User: The target is the TIR-like domain of ThsB, a protein of the bacterial Thoeris antiphage system, and the binder is a 65-residue minibinder.

Target: MAANVFVSYDHDDQKQVGGFRLLKNNPKHPLDFHDHSLKEPVTGRSGKSIKYPPSDPRSKPVRDEILKKFDRCSKLVVLIGDGTHKSDWVEWEINTFFKMKKELSGENTWKRIRGMTLKGSDQATIPSALLNQSTKVLAWDPEALDKWLDQDPDA

Starting binder: QPNDLEVVGEAYLEFEREGDAASLEALKAKLAEFGPRDRDWRDIYEQVENFTPAQFAAWLASPPR

Predicted complex (target, then binder):
């Protein structure tokens, strides 16, 4: 049932991630994206955007939306650009997904999370949350990512 | 210079924001020319990687092959 894959990314990478969405149109692994980083910066006074860090009580609606998506996702992909390591939301998403899935997979939980550097970002700083969870990070290789998506973490 | 993902991705974001369903379908139709084996993501690189915005617009407007 939970066949979806959540894709975590930094807002500044939204153009490449848009291309990734178009290229990664695989019905076996439907992708879930959270729109927290797609808000229009030029209209930052809209008042409808939630711009608080994950720890702020006012971020609860955003956290709740992400948690609902995590519940239907079996895996997390982190797309890594030059600023991804500085994103509090990406850090929160990684740590929260790991904690949530640990009840299912125990010591295999790291097998549910994979990082991949975006095209042109092969020297990017890897988010510490990925390193702390002993997860693997690929250089840009969508075919290798596809092969990993087919793997059963509990097999 | 933007890469192929940035070129097609920027178009995707703009069409999605505007609610321009016709242009989104045209983009998907052009991308379908790359091949049915899906997930050979390198097909995109070979076609659009070095497009300027003007070249991309012309490409999108051309009929599918």
């Amino acid at each position: 049932m939970a066949a979806n894959v959540f894709v975590s990314y930094d807002h500044d990478d939204q153009k490449q991630v848009g291309g990734f969405r178009l290229l990664k149109n695989n019905p076996k692994h439907p992708l879930d994206f959270h729109d927290h980083s797609l808000k229009e910066p030029v209209t930052g006074r809209s008042g409808k955007s939630i711009k608080y860090p994950p720890s702020d009580p006012r971020s609860k609606p955003v956290r709740d939306e992400i948690l609902k998506k995590f519940d239907r996702c079996s895996k997390l992909v982190v797309l890594i650009g030059d600023g991804t390591h500085k994103s509090d939301w990406v850090e929160w998403e990684i740590n929260t997904f790991f904690k949530m899935k640990k009840e299912l997979s125990g010591e295999n939980t790291w097998k549910r999370i994979r990082g991949m550097t975006l095209k042109g970002s092969d020297q990017a700083t890897i988010p510490s949350a990925l390193l702390n969870q002993s997860t693997k990070v690929l250089a840009w290789d969508p075919e290798a990512l596809d092969k990993w998506l087919d793997q059963d973490p509990d097999a | 210079q933007p890469n192929d993902l940035e070129v097609v991705g920027e178009a995707y974001l703009e069409f999605e924001r505007e609610g321009d369903a016709a242009s989104l379908e045209a983009l998907k139709a052009k991308l379908a020319e790359f091949g049915p084996r899906d997930r050979d993501w390198r097909d995109i690189y070979e076609q659009v990687e070095n497009f300027t915005p003007a070249q991309f617009a012309a490409w999108l407007a051309s009929p599918p092959r």

Where is the site?

Model: It centers on a target helix running from Gln14 to Asn25, with the following loop and the more distant Lys119 and Trp140. The binder lays its first helix against this surface. All structures and binding effects here are computed, and none is measured.

User: What does E6L/E14R/D43Y do?

Model: Predicted affinity increases greatly, and this candidate becomes the reference. In the binder's third helix, Asp43 had no steady contact, whereas Tyr43 rests against the target's Asn26 and Pro27. In the first helix, Leu6 keeps the target's Lys15 but loses Gln16, and position 14 makes no lasting contact either way. The pose shifts, and binder Asp40 gains a hydrogen bond to His29. The new aromatic contact plausibly helps, but no change is isolated.

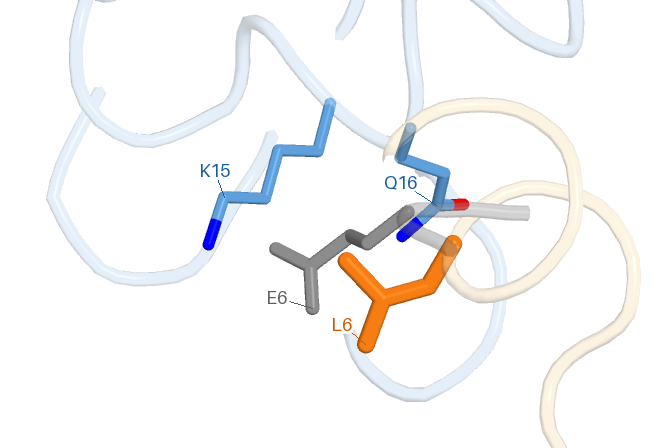
E6L beside the target's Lys15 and Gln16, with the old side chain gray, the new one orange and target residues blue. Dashes in these pictures mark polar contacts in a single prediction; a bond that most other predictions lack is treated as absent in the text.

User: How does L5D/D40N compare?

Model: It is predicted to destabilize the complex severely. Binder Leu5 nestles among the target's Gln16, Gly19, Lys119 and Trp140, while Asp5 retains only Lys119, forming a salt bridge. Asn40 loses the hydrogen bond to His29, and the pose shifts. Putting a charge in a largely nonpolar spot is the likely cost, though the changes come together.

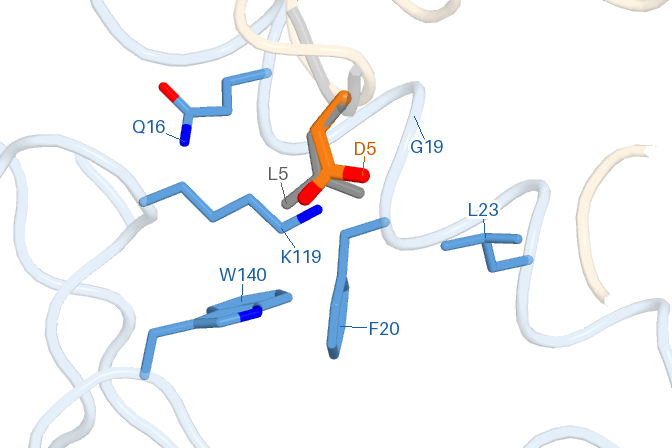
L5D with the target's Gln16, Gly19, Leu23, Lys119 and Trp140.

User: And Q47R?

Model: This candidate underperforms in silico. Neither side chain at this third-helix position touches the target steadily. The binder loses the Asp40 hydrogen bond to His29 and the Arg65 salt bridge to Asp32, so the effect may be indirect.

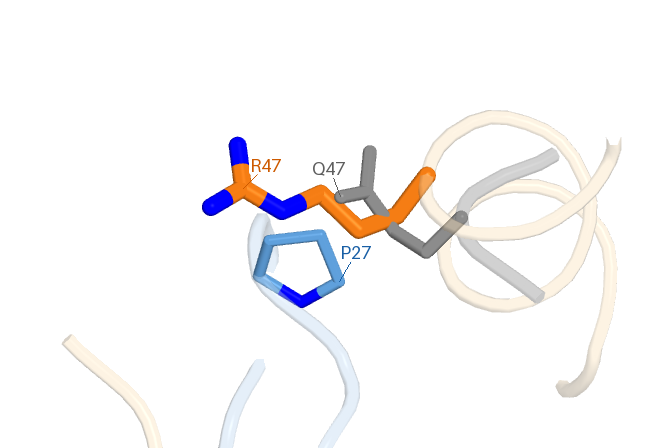
Q47R near the target's Pro27, with the old binder overlaid on the new pose.

User: What about Y12F?

Model: Predicted affinity increases, making this the reference. Binder Tyr12 lies against the target's Gly18 and Leu22. Phe12 keeps these and adds Arg21, which also gains a salt bridge from binder Glu16. Removing the hydroxyl may let the ring settle better against this patch.

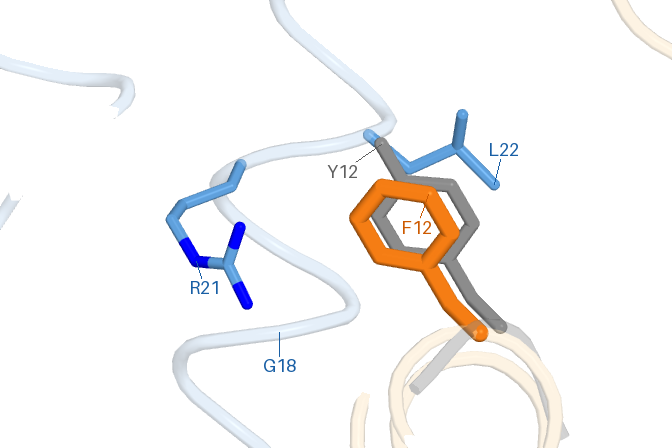
Y12F with the target's Gly18, Arg21 and Leu22.

User: What happens with D40N alone?

Model: Predicted affinity is essentially unchanged, and the reference stays. Binder Asp40 hydrogen-bonds to the target's Asn26 and His29. Asn40 keeps a bond to Asn26 and leans against Leu23 and His29. The charge seems dispensable, which points to L5D as the problem in the earlier pair.

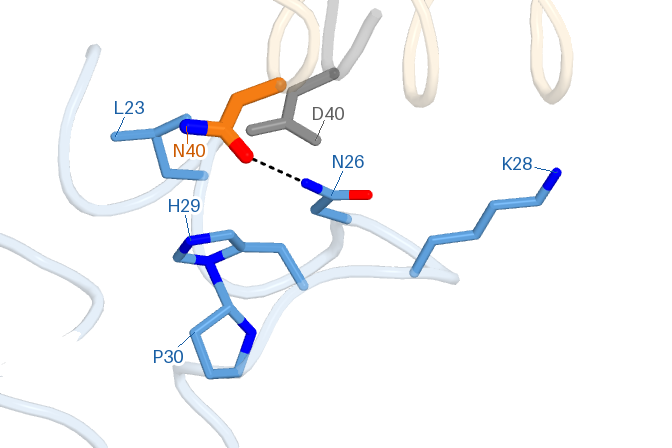
D40N with the target's Leu23, Asn26 and His29.

User: How does E10R fare?

Model: It underperforms drastically in silico. Binder Glu10, in the first helix, forms a salt bridge with the target's Lys15, and with Arg10 the binder cannot be placed reliably. Turning an attraction into a repulsion is the probable reason.

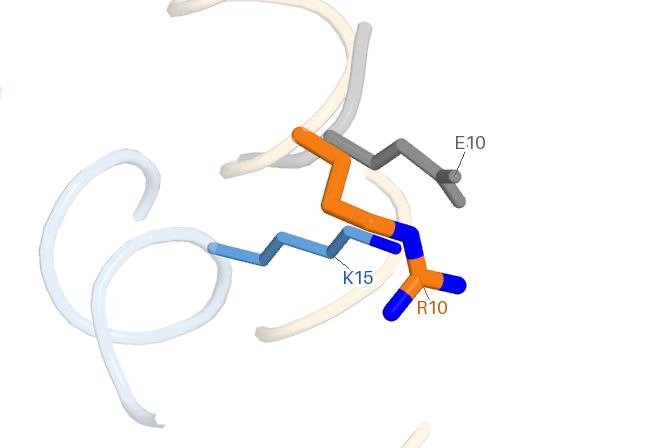
E10R beside the target's Lys15, with the candidate overlaid on the earlier pose.

User: And E16R/D40N?

Model: Predicted affinity decreases sharply. Binder Arg16 gives up the salt bridge to the target's Arg21 and bonds to the Asn25 backbone in a different pose, where Asn40 reaches Pro142. Since D40N alone is neutral, the charge reversal facing Arg21 is the likely cause.

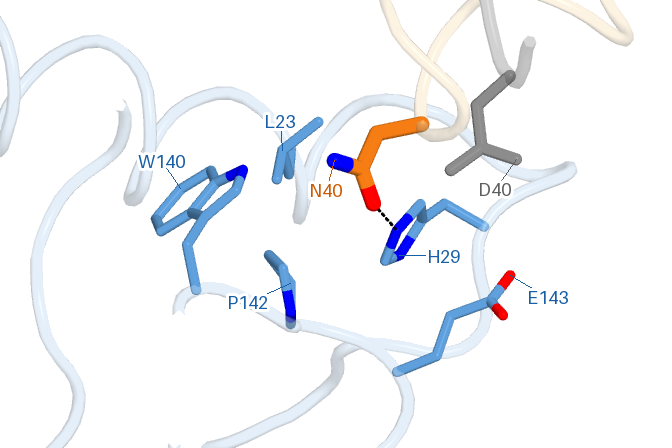
D40N with the target's Leu23, His29 and Pro142, with the old binder overlaid on the new pose.

User: What does L31H do?

Model: The change is predicted to destabilize the complex greatly. Leu31, in the binder's second helix, only grazes the target's Leu22, and His31 has no steady contact. Binder Asp40 loses its bond to Asn26, and Ile44 loses Leu23. So faint an original contact hardly explains the drop; a polar ring may disturb the binder's own core.

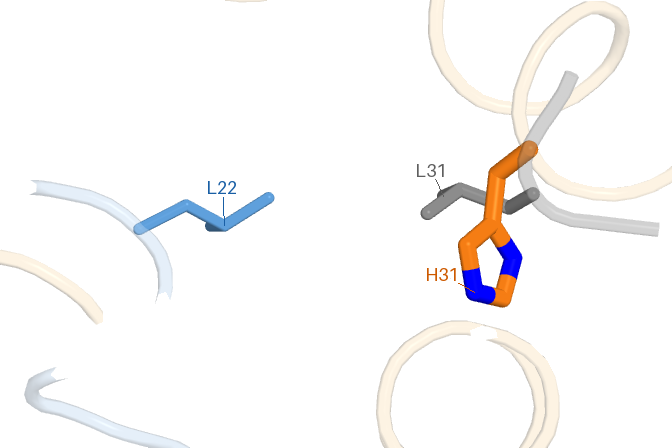
L31H near the target's Leu22.

User: What about W41Y/W59R/A61F?

Model: It underperforms by a wide margin in silico. Binder Trp41 covers the target's Gly19, Leu22 and Leu23. In the fourth helix, Trp59 lies against Asn25 and bonds to it through the backbone, while Ala61 has no regular partner. The candidate has no dependable pose. Losing the large tryptophan surfaces could explain that, but the changes cannot be separated.

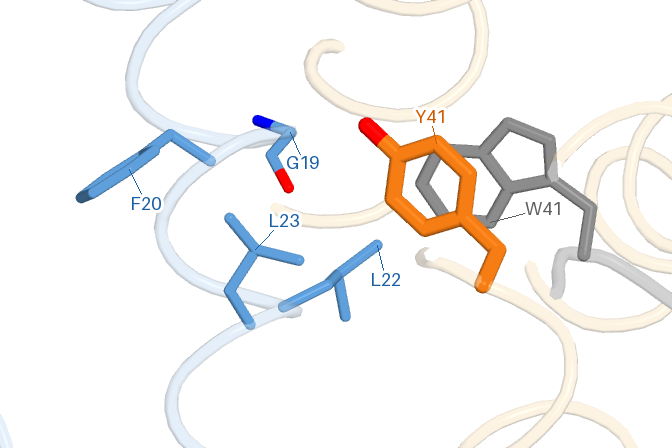
W41Y with the target's Gly19, Phe20, Leu22 and Leu23.

User: How does E10K compare?

Model: Predicted affinity decreases steeply. The salt bridge to the target's Lys15 disappears, binder Lys10 finds no steady partner, and the pose changes. As with arginine, a positive charge appears unwelcome opposite Lys15.

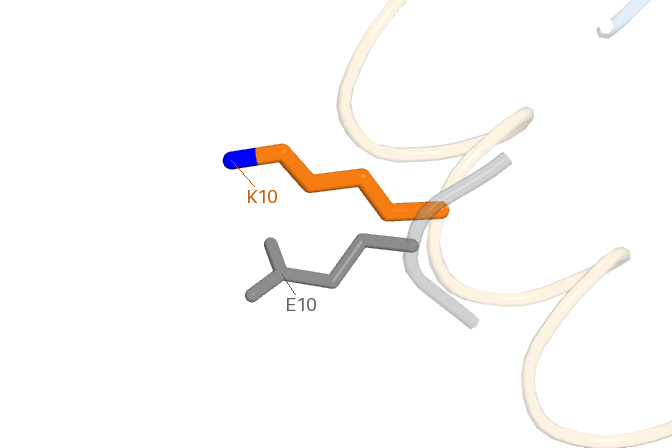
E10K, with the old binder overlaid on the new pose and no target residue close enough to draw.

User: And D4W/F12L?

Model: The pair is predicted to destabilize the complex. Trp4, at the start of the binder's first helix, loses the Asp4 salt bridge to the target's Lys119 and makes no lasting contact instead. Leu12 touches only Gly18, losing Arg21 and Leu22. Either loss could contribute.

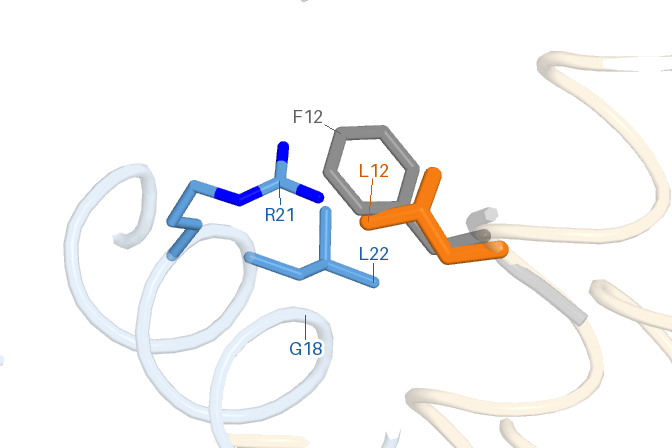
F12L with the target's Gly18, Arg21 and Leu22.

User: What happens with L5I?

Model: It performs about level with the reference in silico and is not carried forward. Binder Ile5 keeps the target's Gln16, Gly19 and Trp140 but loses Leu23 and Lys119. Nonpolar character seems to matter more here than exact shape.

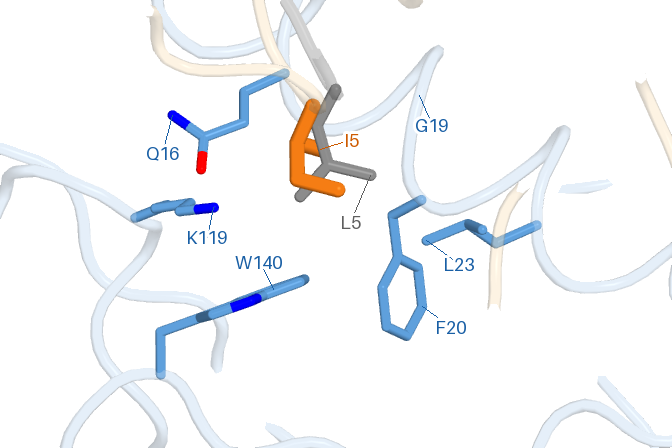
L5I with the target's Gln16, Gly19, Leu23, Lys119 and Trp140.

User: How does L6E/F12L fare?

Model: This candidate outperforms the reference in silico and replaces it. Restored Glu6 touches the target's Gln16 as well as Lys15, where its negative charge may suit the lysine. Leu12 now keeps the phenylalanine's contacts with Gly18, Arg21 and Leu22, and binder Gln47 gains Pro27. Neither change is isolated, but leucine can evidently serve at position 12, which casts suspicion on D4W in the earlier pair.

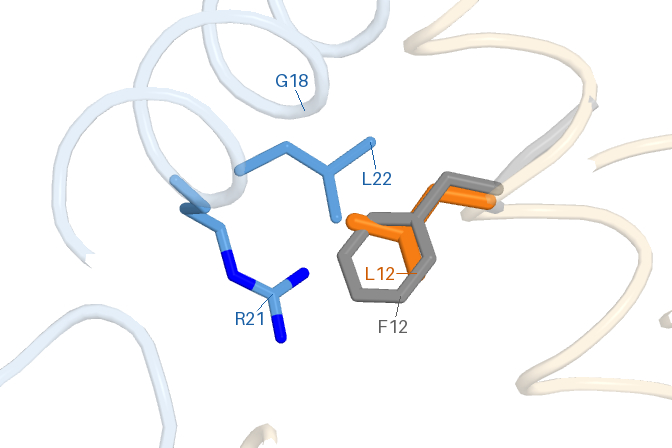
F12L beside the target's Gly18, Arg21 and Leu22.

User: What about E16N/Q47M?

Model: Predicted affinity decreases heavily. Binder Asn16 loses the salt bridge to the target's Arg21, and Met47 loses Pro27. As the pose shifts, Leu12 also leaves Arg21 and Tyr43 leaves Pro27. This fits a need for an acid at position 16, though Q47M may share the blame.

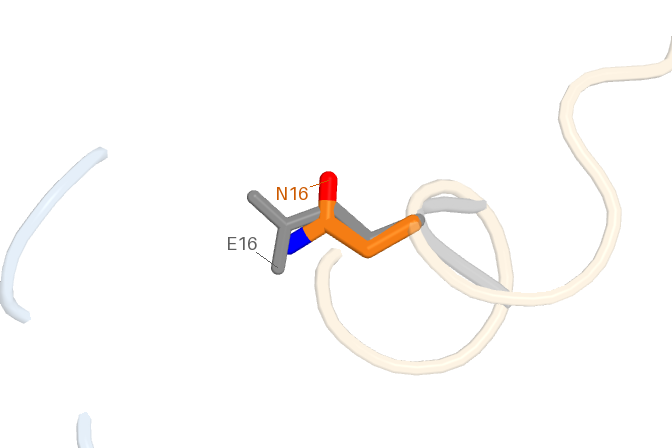
E16N, with the old binder overlaid on the new pose and no target residue near enough to draw.

User: And L60K?

Model: It is predicted to destabilize the complex. Leu60, in the binder's fourth helix, makes backbone hydrogen bonds with the target's Asn25 and Lys39. Lys60 loses these and touches Leu22, and the binder's Glu16 salt bridge to Arg21 also goes. An added positive charge near Arg21 may unsettle this region.

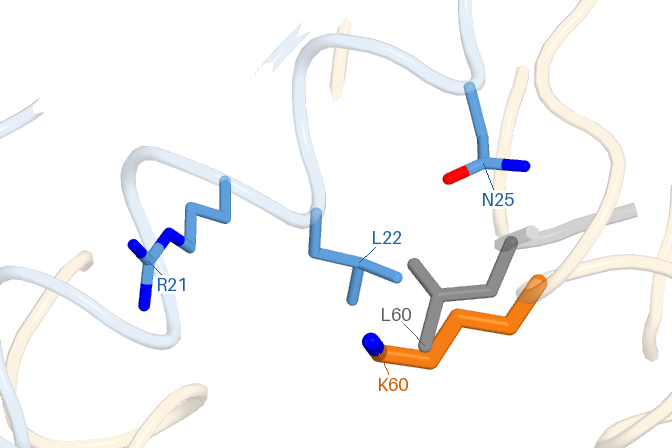
L60K with the target's Arg21, Leu22 and Asn25.

User: What does G9A/L12I/Y43I do?

Model: It underperforms severely in silico. Binder Gly9 skims the target's Lys15, Gly18 and Gly19, Leu12 meets Gly18, Arg21 and Leu22, and Tyr43 spans Pro27, Lys28 and His29. With the changes, no trustworthy pose emerges. A methyl at position 9 may crowd the target helix, and the isoleucines may fit poorly, but their shares are unknown.

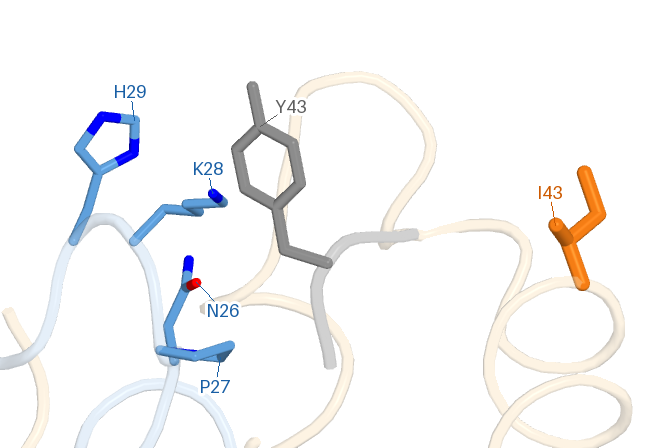
Y43I with the target's Asn26, Pro27, Lys28 and His29, with the candidate overlaid on the earlier pose.

User: Which design comes out best overall?

Model: The L6E/F12L candidate, which differs from the start by Y12L/E14R/D43Y. It far outperforms the starting binder in silico, and its interface is predicted with confidence.

Final binder: QPNDLEVVGEALLRFEREGDAASLEALKAKLAEFGPRDRDWRYIYEQVENFTPAQFAAWLASPPR

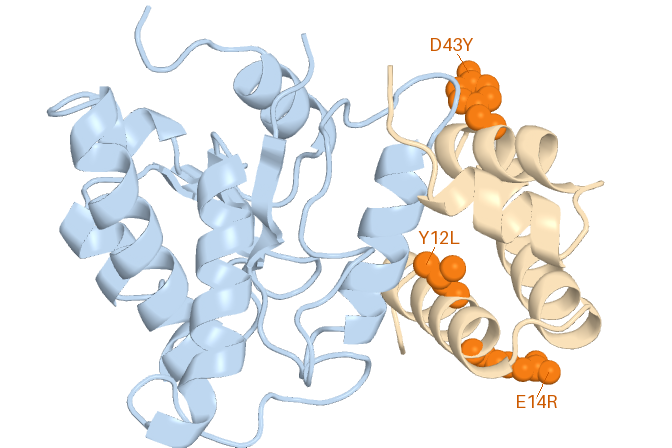
The whole final complex, with the target pale blue, the binder pale orange and side chains that differ from the start as orange spheres.

User: What does this target want from a binder?

Model: The predictions favor nonpolar side chains along the target helix, flanked by acids that meet its positive charges. Binder Glu10 opposite Lys15 has the clearest support, followed by Glu16 opposite Arg21 and, more tentatively, Asp4 opposite Lys119. Position 5 suits leucine or isoleucine near Gly19 and Trp140. Position 12 suits phenylalanine or, alongside Glu6, leucine against Gly18, Arg21 and Leu22.

At the target's loop, position 40 accepts aspartate or asparagine to bond with Asn26, and Tyr43 covers Pro27 through His29. Tyr43, Gly9, Trp41 and Trp59 look worth keeping in the binder, although each is changed only in combination.

The predictions argue against positive charges at binder positions 10, 16, 47 and 60, an acid at position 5, and histidine in place of Leu31.